The binder, an antibody Fv, covered a patch of bacterial riboflavin kinase made up of a positively charged helix, the loop following it, and nearby strands and loops bearing hydrophobic and charged side chains. None of these designs was made or assayed; all structures and binding effects are predictions.

Target sequence: MMAETLAEVEGVVCSGLGEGAQFTQLDWAVNEFRRKLGFAPHPGTFNLQMQGDSWAGLRERLMRDAGVGITPVDGFCAARCFRVTINESVEGAVVFPEVAGYPPDKFEVIAPIPVRQTLGVNDGDRVTVRVLIE

Starting design: VH: EVQLVESGGGLVQPGGSLRLSCAASGFNLRANMMSWVRQAPGKGLEWVSLIFADGLIYYADSVKGRFIISRDNSKNTLYLQMNSLRAEDTAVYYCARATQFLGMKVWGQGTTVTVSS VL: DIQLTQSPSFLSASVGDRVTITCRASQGIDDDLAWYQQKPGKAPKLLIYGISTLASGVPSRFSGSGSGTEFKLTISSLQPEDFATYYCQQGYDLSSITFGQGTRLEIK

Predicted structure:
């Protein structure tokens, strides 16, 4: 099946202090990211607030897709990832922890470089996200 | 258009040195995982080296200590410095960009290295 | 090192046939399995990564399956342009990436 599809949405840069940041710094998770996504994340996550019908539709589609599965060790939840490009410039992945109550409008990005500094963006700025859907 | 072009192959004596280049266009080497893969005449594919976006490097045991992968981000070029060459290093050398699950999605055309007296 | 063994090493088939190539790993490799096609004198072309995900531009007659230590590449209806050598590759062990020995497919 020829499967590569790109979807494009906008998000608003926000600050976040979540389980995702801890997740991305653990040795087992970093090893999973290297094997499956090809990079070790720069510490922390680049966080976006999402909203609107375009995002809602994309999110429903992503939640039905297996994505790139992150296999946990004992005591941690699984996650699924999708490759993304931010502002047609920075490549990384969005991480969706498989945990009850994860906010539906939260969009946490990992990348091998510091996204905020690289793009020169701050809280409240809008960015374009292209998501690879398979 | 995404493209990789290798150069620098040639004939060299055992014990000699050679530097291969891989010029990238259509994407930035800095943000990507890059690999060298070789193929001896009539043989299968053999992985040589890998460099991650964050600079972590791995080598195949058969070349460790003799080969050095590097990149020059300002020239968007990947290199393979090959020292102490042996006859068994004779191969076509490919530069490749790896992606998810270490799938090597973009390949160059290859450059031929012949190590012979 | 993780050894990948392909079977068969050589296969002859007719246009329209269903062809299956098997790759067996010496240990479990999670989802870190890719398939490549290589035609004489050309660089390899990625067909499938993550066991079953088709790379962009690859015809839908190609599919991948498997788990654990046994994986398969299937061509559902063989075409003349599918004459090539096929390789599997594991990326589970980042310090020692390996390829299978190859399967040469000839069209009758």
């Amino acid at each position: 099946m020829m499967a590569e599809t790109l979807a494009e949405v906008e998000g608003v840069v926000c600050s976040g202090l979540g389980e995702g940041a801890q997740f991305t710094q653990l040795d087992w998770a970093v090893n999973e990211f290297r094997r499956k996504l090809g990079f070790a994340p720069h510490p922390g996550t680049f966080n976006l607030q999402m909203q609107g019908d375009s995002w809602a539709g994309l999110r429903e589609r992503l939640m039905r897709d297996a994505g790139v599965g992150i296999t946990p060790v004992d005591g941690f939840c699984a996650a699924r990832c999708f490759r993304v490009t931010i502002n047609e410039s920075v490549e990384g992945a969005v991480v969706f922890p498989e945990v009850a109550g994860y906010p539906p409008d939260k969009f946490e990005v990992i990348a091998p470089i510091p996204v905020r500094q690289t793009l020169g963006v701050n809280d409240g700025d809008r960015v374009t996200v292209r998501v690879l859907i398979e | 258009e995404v493209q990789l072009v290798e150069s620098g192959g040639g004939l060299v004596q055992p014990g000699g040195s050679l530097r291969l280049s891989c010029a990238a266009s259509g994407f930035n080497l800095r943000a990507n995982m890059m690999s060298w893969v070789r193929q001896a005449p009539g043989k299968g594919l053999e992985w040589v080296s890998l460099i991650f976006a964050d600079g972590l490097i791995y080598y195949a045991d058969s070349v460790k200590g003799r080969f050095i992968i590097s990149r020059d981000n300002s020239k968007n070029t990947l290199y393979l410095q090959m020292n102490s060459l042996r006859a068994e290093d004779t191969a076509v050398y490919y530069c490749a960009r790896a992606t998810q699950f270490l799938g090597m999605k973009v390949w160059g055309q290859g450059t031929t290295v012949t190590v012979s007296s | 090192d993780i050894q990948l063994t392909q079977s068969p090493s050589f296969l002859s088939a007719s246009v329209g046939d269903r062809v299956t190539i098997t790759c067996r790993a010496s240990q479990g490799i999670d989802d870190d399995l890719a398939w490549y096609q290589q035609k004489p004198g050309k660089a390899p072309k990625l067909l499938i990564y993550g066991i079953s995900t088709l790379a962009s531009g690859v015809p839908s007659r190609f599919s991948g399956s498997g788990s654990g230590t046994e994986f398969k590449l299937t061509i559902s209806s063989l075409q003349p342009e599918d004459f090539a050598t096929y390789y599997c590759q594991q990326g589970y062990d980042l310090s020692s990436i390996t390829f299978g020995q190859g399967t040469r497919l000839e069209i009758k």

Numbering runs sequentially along each chain, without an antibody numbering scheme. Binder residues are marked VH or VL, and unmarked residues belong to the target. Each mutant was compared with the parent sequence, the best design up to that point.

## Mutant 1: VH 52

VH p.Phe52Gln replaced a CDR-H2 ring resting against Arg34 and Gly38. The mutant came out ahead in the prediction and became the parent sequence. The glutamine hydrogen-bonded to Arg34, including its backbone, and the binder shifted, adding backbone bonds from VH Ala53 to Gly38 and a bond from VH Asp54 to the Ala40 backbone. An amide probably suited the exposed polar groups at this helix end.

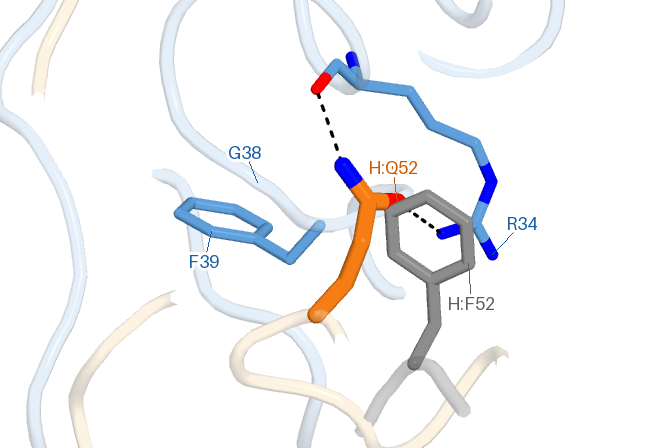
VH p.Phe52Gln beside Arg34, Gly38 and Phe39, with the old side chain gray, the new one orange and target residues blue. Here and below, any dashes link polar atoms that lie close in one sampled model; some don't hold up in repeat predictions, and the text doesn't count them.

## Mutant 2: VH 52 and 56, VL 31

VH p.Gln52Trp/p.Leu56Tyr altered two neighbors of Arg34, while VL p.Asp31Trp removed a salt bridge to Lys36. This was a far poorer predicted binder, and it could not be placed reliably on the target. Crowding or lost polar bonds may have been responsible, but no single replacement could be blamed.

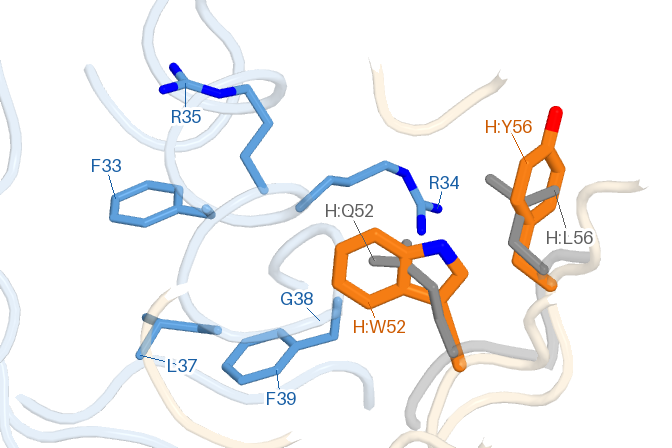
VH p.Gln52Trp/p.Leu56Tyr, overlaid on the parent's pose near Arg34, Arg35 and Gly38.

## Mutant 3: VH 31, VL 31 and 32

VH p.Ala31Gly removed a methyl group touching Glu91, and VL p.Asp31Gly/p.Asp32Glu changed the salt-bridge partners of Lys36 and Arg35, respectively. The set was predicted to destabilize the complex. VL Glu32 still paired with Arg35, but neither glycine made much contact, and VL Asp30 lost its bridge to Arg35. Weaker charge pairing along the helix was one plausible cause.

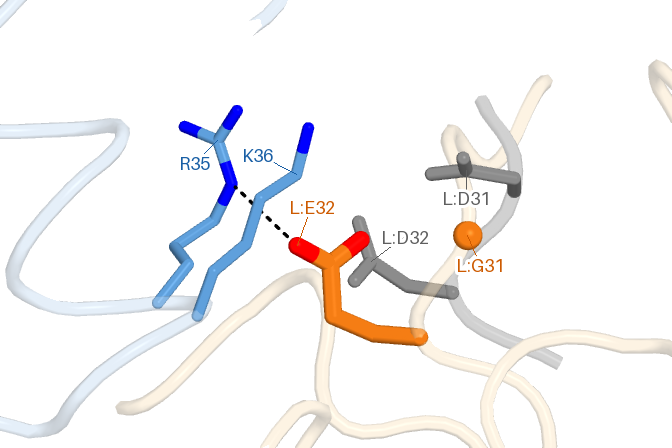
VL p.Asp31Gly/p.Asp32Glu beside Arg35 and Lys36.

## Mutant 4: VH 54, 97 and 99

In VH p.Asp54Tyr/p.Arg97Asp/p.Thr99His, the original aspartate had paired with Arg34, the arginine had paired with Glu4, and the threonine had grazed Glu134. The mutant fell far behind in the prediction, with no dependable binding arrangement. Removing complementary charges and putting an acid near Glu4 could each have contributed.

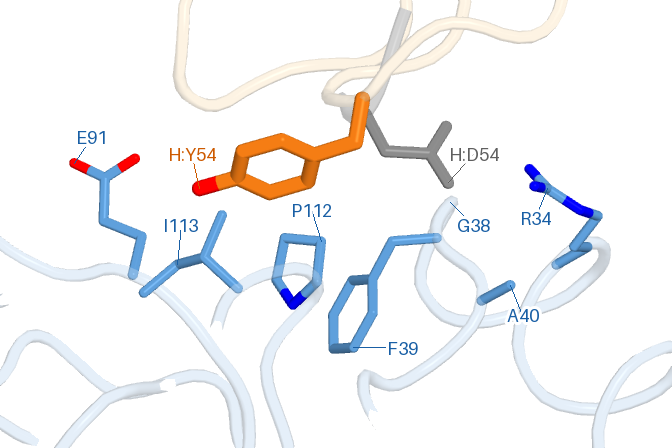
VH p.Asp54Tyr, overlaid on the parent's pose near Arg34, Phe39 and Ala40.

## Mutant 5: VH 101

VH p.Phe101Tyr added a hydroxyl to a CDR-H3 ring lying against Lys36. Predicted binding was essentially unchanged, and the parent sequence was kept. The tyrosine preserved the packing and bonded to the Gly69 backbone. That bond may only have repaid the cost of taking the hydroxyl out of water.

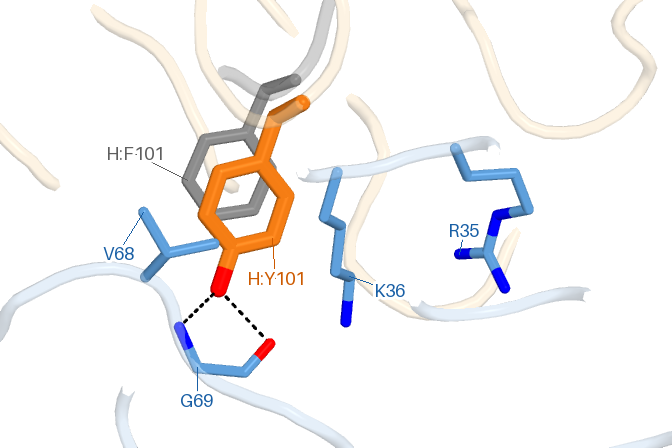
VH p.Phe101Tyr among Lys36, Val68 and Gly69.

## Mutant 6: VL 94

VL p.Leu94Ala shortened a CDR-L3 side chain that lay across Arg34 and Arg35. The result was a poorer predicted binder. Alanine made no lasting contact, and a new backbone bond from VL Tyr92 to Arg35 did not compensate. Arginine has a hydrocarbon stem beneath its charged tip, and leucine probably helped by covering those stems.

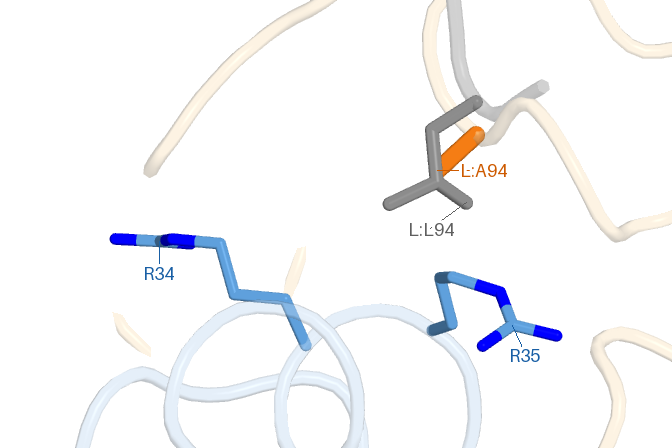
VL p.Leu94Ala next to Arg34 and Arg35.

## Mutant 7: VH 97

VH p.Arg97Lys exchanged the basic partner of Glu4 for another. The mutant came out about level in the prediction and was not carried forward. Lysine maintained the salt bridge, although it lay near the similarly charged Arg83. Either positive side chain apparently served here.

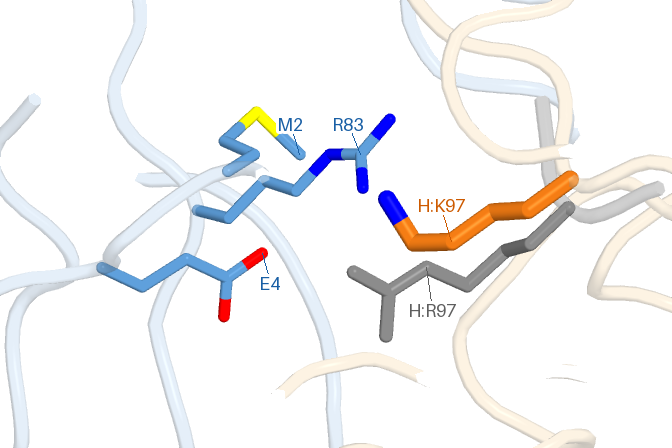
VH p.Arg97Lys near Glu4 and Arg83.

## Mutant 8: VL 91

VL p.Gly91Tyr put a large ring on a CDR-L3 residue that had only brushed Arg35. It was predicted to destabilize the complex severely, and no trustworthy pose emerged. There may have been no room for the ring, or the loop may have needed a backbone shape that favors glycine.

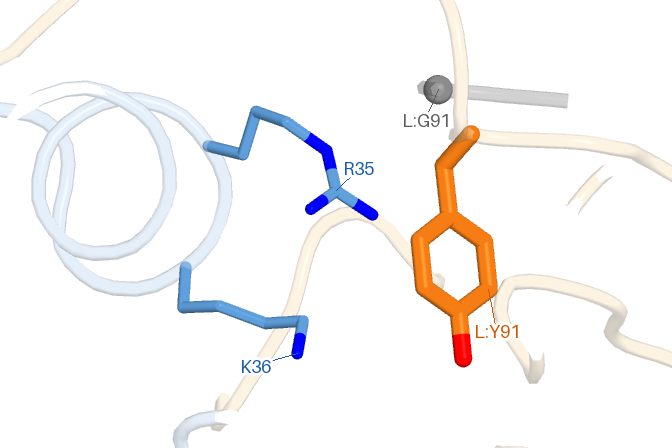
VL p.Gly91Tyr, with Arg35 and Lys36.

## Mutant 9: VH 53 and 100, VL 53

VH p.Ala53Pro/p.Gln100Asn was combined with VL p.Thr53Arg. The alanine had bonded backbone to backbone with Gly38, the glutamine had touched Val68 and bonded to Glu134, and the threonine had no steady contact. Together the replacements were predicted to stabilize the complex, and all entered the parent sequence.

In a shifted pose, VH Pro53 nestled against Phe39 and Pro112, VH Asn100 bonded to Arg83, and VL Arg53 reached the Gly67 backbone. VH Phe101 also gained a backbone bond to Lys36. Better fit at several places seemed likely, though the credit could not be divided.

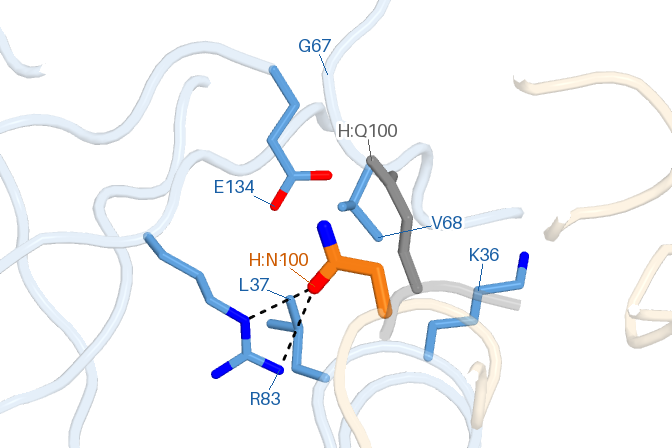
VH p.Gln100Asn among Val68, Arg83 and Glu134.

## Mutant 10: VH 31

VH p.Ala31Gln lengthened a CDR-H1 residue that made only glancing contact with Pro112. This gave a better predicted binder and the next parent sequence. Glutamine hydrogen-bonded to the backbone of Ser89 and Glu91 and leaned on Ile113. Its reach probably let it satisfy polar groups along a strand that alanine had left unused.

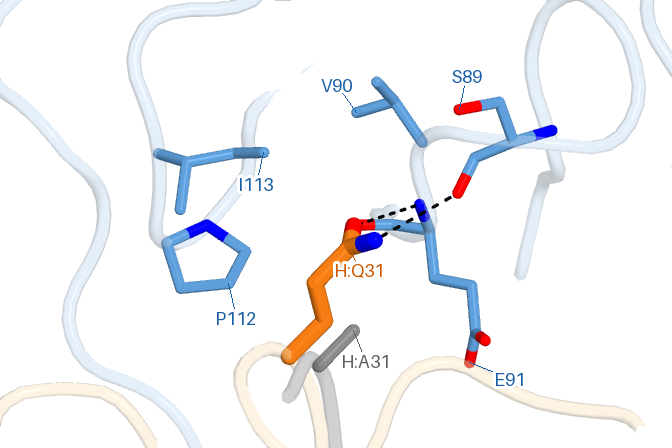
VH p.Ala31Gln beside Ser89, Glu91 and Ile113.

## Mutant 11: VH 32

VH p.Asn32Arg replaced a CDR-H1 amide that hydrogen-bonded to Glu91. The mutant came out far behind in the prediction. The arginine paired with Glu4 and Glu134 instead, close to the positive Arg83. The binder moved, and VH Gln31 lost its bonds to the strand backbone. In this setting, the new salt bridges apparently came at the expense of the existing fit.

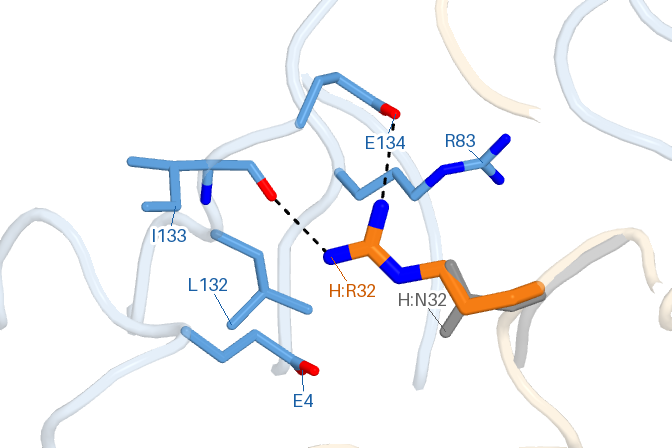
VH p.Asn32Arg near Glu4, Arg83 and Glu134, with the parent overlaid on the new pose.

## Mutant 12: VH 32

VH p.Asn32Lys placed a different base at the same Glu91 contact. It too was a much poorer predicted binder. Lysine likewise turned to Glu4 and Glu134, while VL Tyr49 lost its hold on Glu134 and VH Thr99 its bond to Arg83. A cation pointing this way may have competed with established contacts.

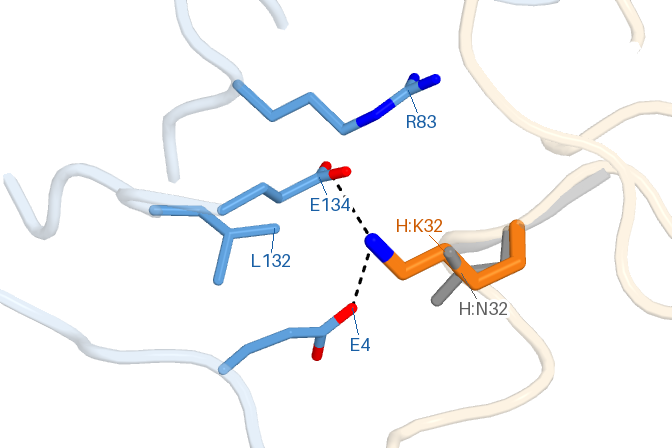
VH p.Asn32Lys near Glu4 and Glu134, with the parent overlaid on the new pose.

## Mutant 13: VL 30, 32 and 49

VL p.Asp30Asn/p.Asp32Gly/p.Tyr49Trp changed the CDR-L1 acids facing Arg35 and Lys36, along with a framework tyrosine bonded to Glu4 and Glu134. The prediction was for a strongly destabilized complex. The asparagine moved to Thr71, the glycine scarcely reached Arg35, and the tryptophan found no stable partner. The pose shifted and VH Gln31 lost its backbone partners. Giving up polar anchors in separate regions probably explained the loss, though their shares were unknown.

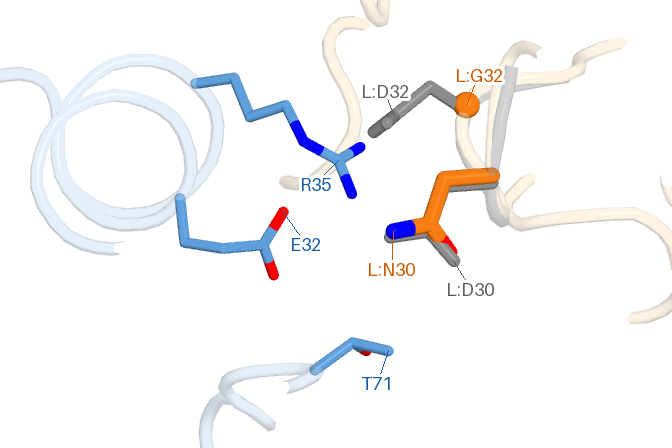
VL p.Asp30Asn/p.Asp32Gly near Glu32, Arg35 and Thr71, with the parent overlaid on the new pose.

## Mutant 14: VH 100

VH p.Asn100Glu introduced an acid where asparagine had touched Val68 and hydrogen-bonded to Arg83 and Glu134. In the prediction, this mutant trailed by a wide margin. Glutamate formed a salt bridge with Arg83, but the bond to Glu134 disappeared, as did that between VH Thr99 and Arg83. The extra length may have fitted poorly, with nearby Glu134 also disfavoring a negative charge.

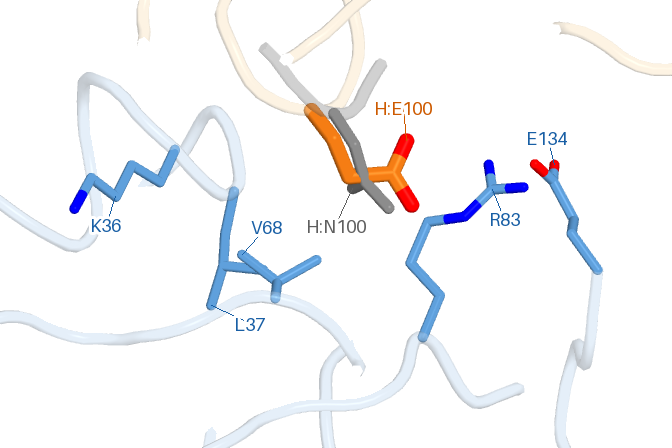
VH p.Asn100Glu among Val68, Arg83 and Glu134.

## Mutant 15: VH 32, 52, 99 and 101

VH p.Asn32Arg/p.Gln52Tyr/p.Thr99Tyr/p.Phe101Tyr changed residues that had contacted Glu91, Arg34, Arg83, and Lys36 with Val68, respectively. The combination came out ahead in the prediction and became the parent sequence.

VH Tyr99 spread over Arg83, Leu132 and Glu134, hydrogen-bonding to the last. VH Tyr52 covered Arg34 and Gly38, and VH Tyr101 bonded to the Gly69 backbone, while VL Asp30 lost its salt bridges. VH Arg32, unfavorable alone, now paired with Glu91. Perhaps VH Tyr99 occupied the space near Glu134 and redirected it, but no mutant isolated that effect.

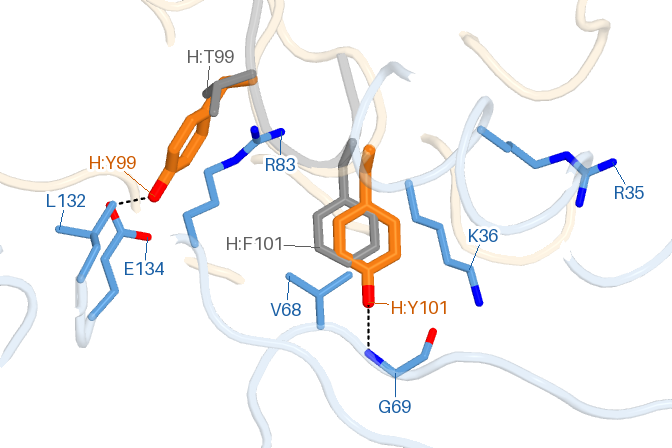
VH p.Thr99Tyr/p.Phe101Tyr with Lys36, Gly69, Arg83, Leu132 and Glu134.

## Mutant 16: VH 102

VH p.Leu102Gln made a CDR-H3 residue resting on Arg35 polar. Predicted stability hardly moved, so the leucine stayed. Glutamine kept the packing and bonded to the backbone of Arg34 and Arg35, but VH Tyr101 lost its bond to Gly69. Gains and losses seemed to cancel.

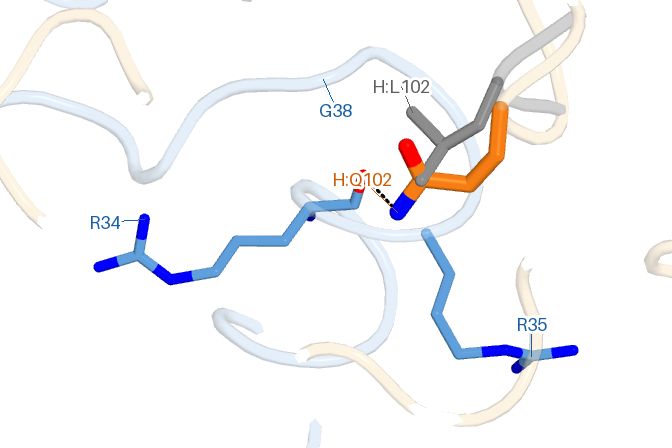
VH p.Leu102Gln beside Arg34, Arg35 and Gly38.

## Mutant 17: VH 100

VH p.Asn100Gln added a methylene to the amide that touched Val68 and bonded to Arg83. The replacement was predicted to destabilize the complex greatly. Glutamine packed against these residues without the hydrogen bond, and VL Asp32 lost its salt bridge to Arg35. Since glutamate had also fared badly, side-chain length was the likeliest shared problem.

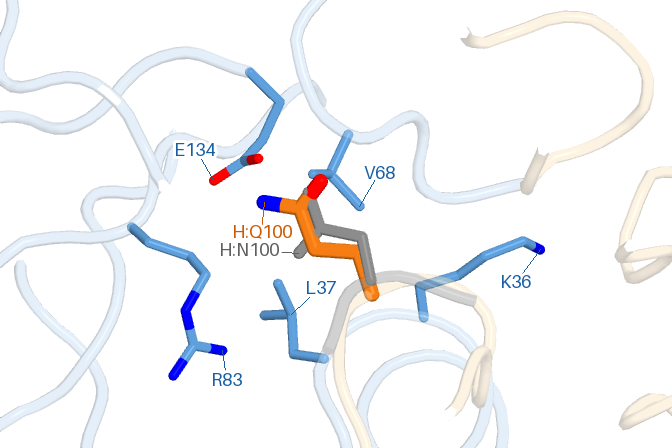
VH p.Asn100Gln among Val68, Arg83 and Glu134.

## What the predictions favored

Mutant 15 was the best design overall, a far better predicted binder than the start, with a confidently modelled interface. It carried VH p.Ala31Gln/p.Asn32Arg/p.Phe52Tyr/p.Ala53Pro/p.Thr99Tyr/p.Gln100Asn/p.Phe101Tyr and VL p.Thr53Arg.

Final design: VH: EVQLVESGGGLVQPGGSLRLSCAASGFNLRQRMMSWVRQAPGKGLEWVSLIYPDGLIYYADSVKGRFIISRDNSKNTLYLQMNSLRAEDTAVYYCARAYNYLGMKVWGQGTTVTVSS VL: DIQLTQSPSFLSASVGDRVTITCRASQGIDDDLAWYQQKPGKAPKLLIYGISRLASGVPSRFSGSGSGTEFKLTISSLQPEDFATYYCQQGYDLSSITFGQGTRLEIK

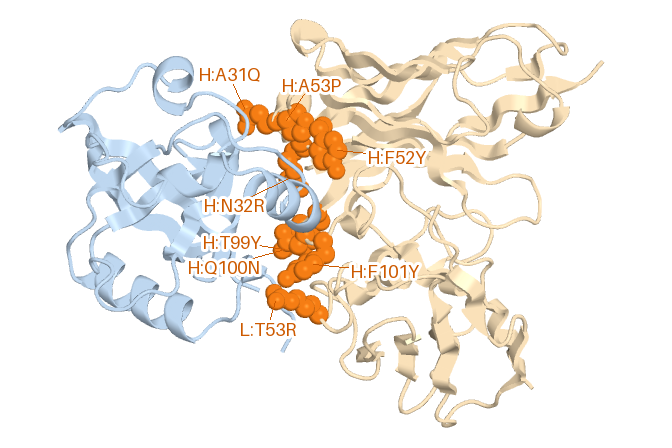
The final complex, with the target pale blue, the binder pale orange and side chains differing from the start shown as orange spheres.

Along the basic helix, the predictions favored acids at VH 54 and VL 32 for Arg34 and Arg35, leucine at VL 94 over the arginine stems, and glycine at VL 91. Either aromatic residue tried at VH 101 served against Lys36. Elsewhere they favored precise reach: glutamine at VH 31 for the Ser89 and Glu91 backbone, and the shorter asparagine at VH 100 for Arg83. VL Tyr49 and VH Lys105 held the acidic patch around Glu134. VH Pro53 and VL Arg53 were supported only as part of a combination, as were VH Arg32, VH Tyr52 and VH Tyr99.

The predictions argued against longer side chains at VH 100, a ring at VL 91, trimming VL Leu94, a base introduced alone at VH 32, and combinations that stripped away charge pairs. New salt bridges were no guarantee of predicted gain when they disturbed neighboring contacts.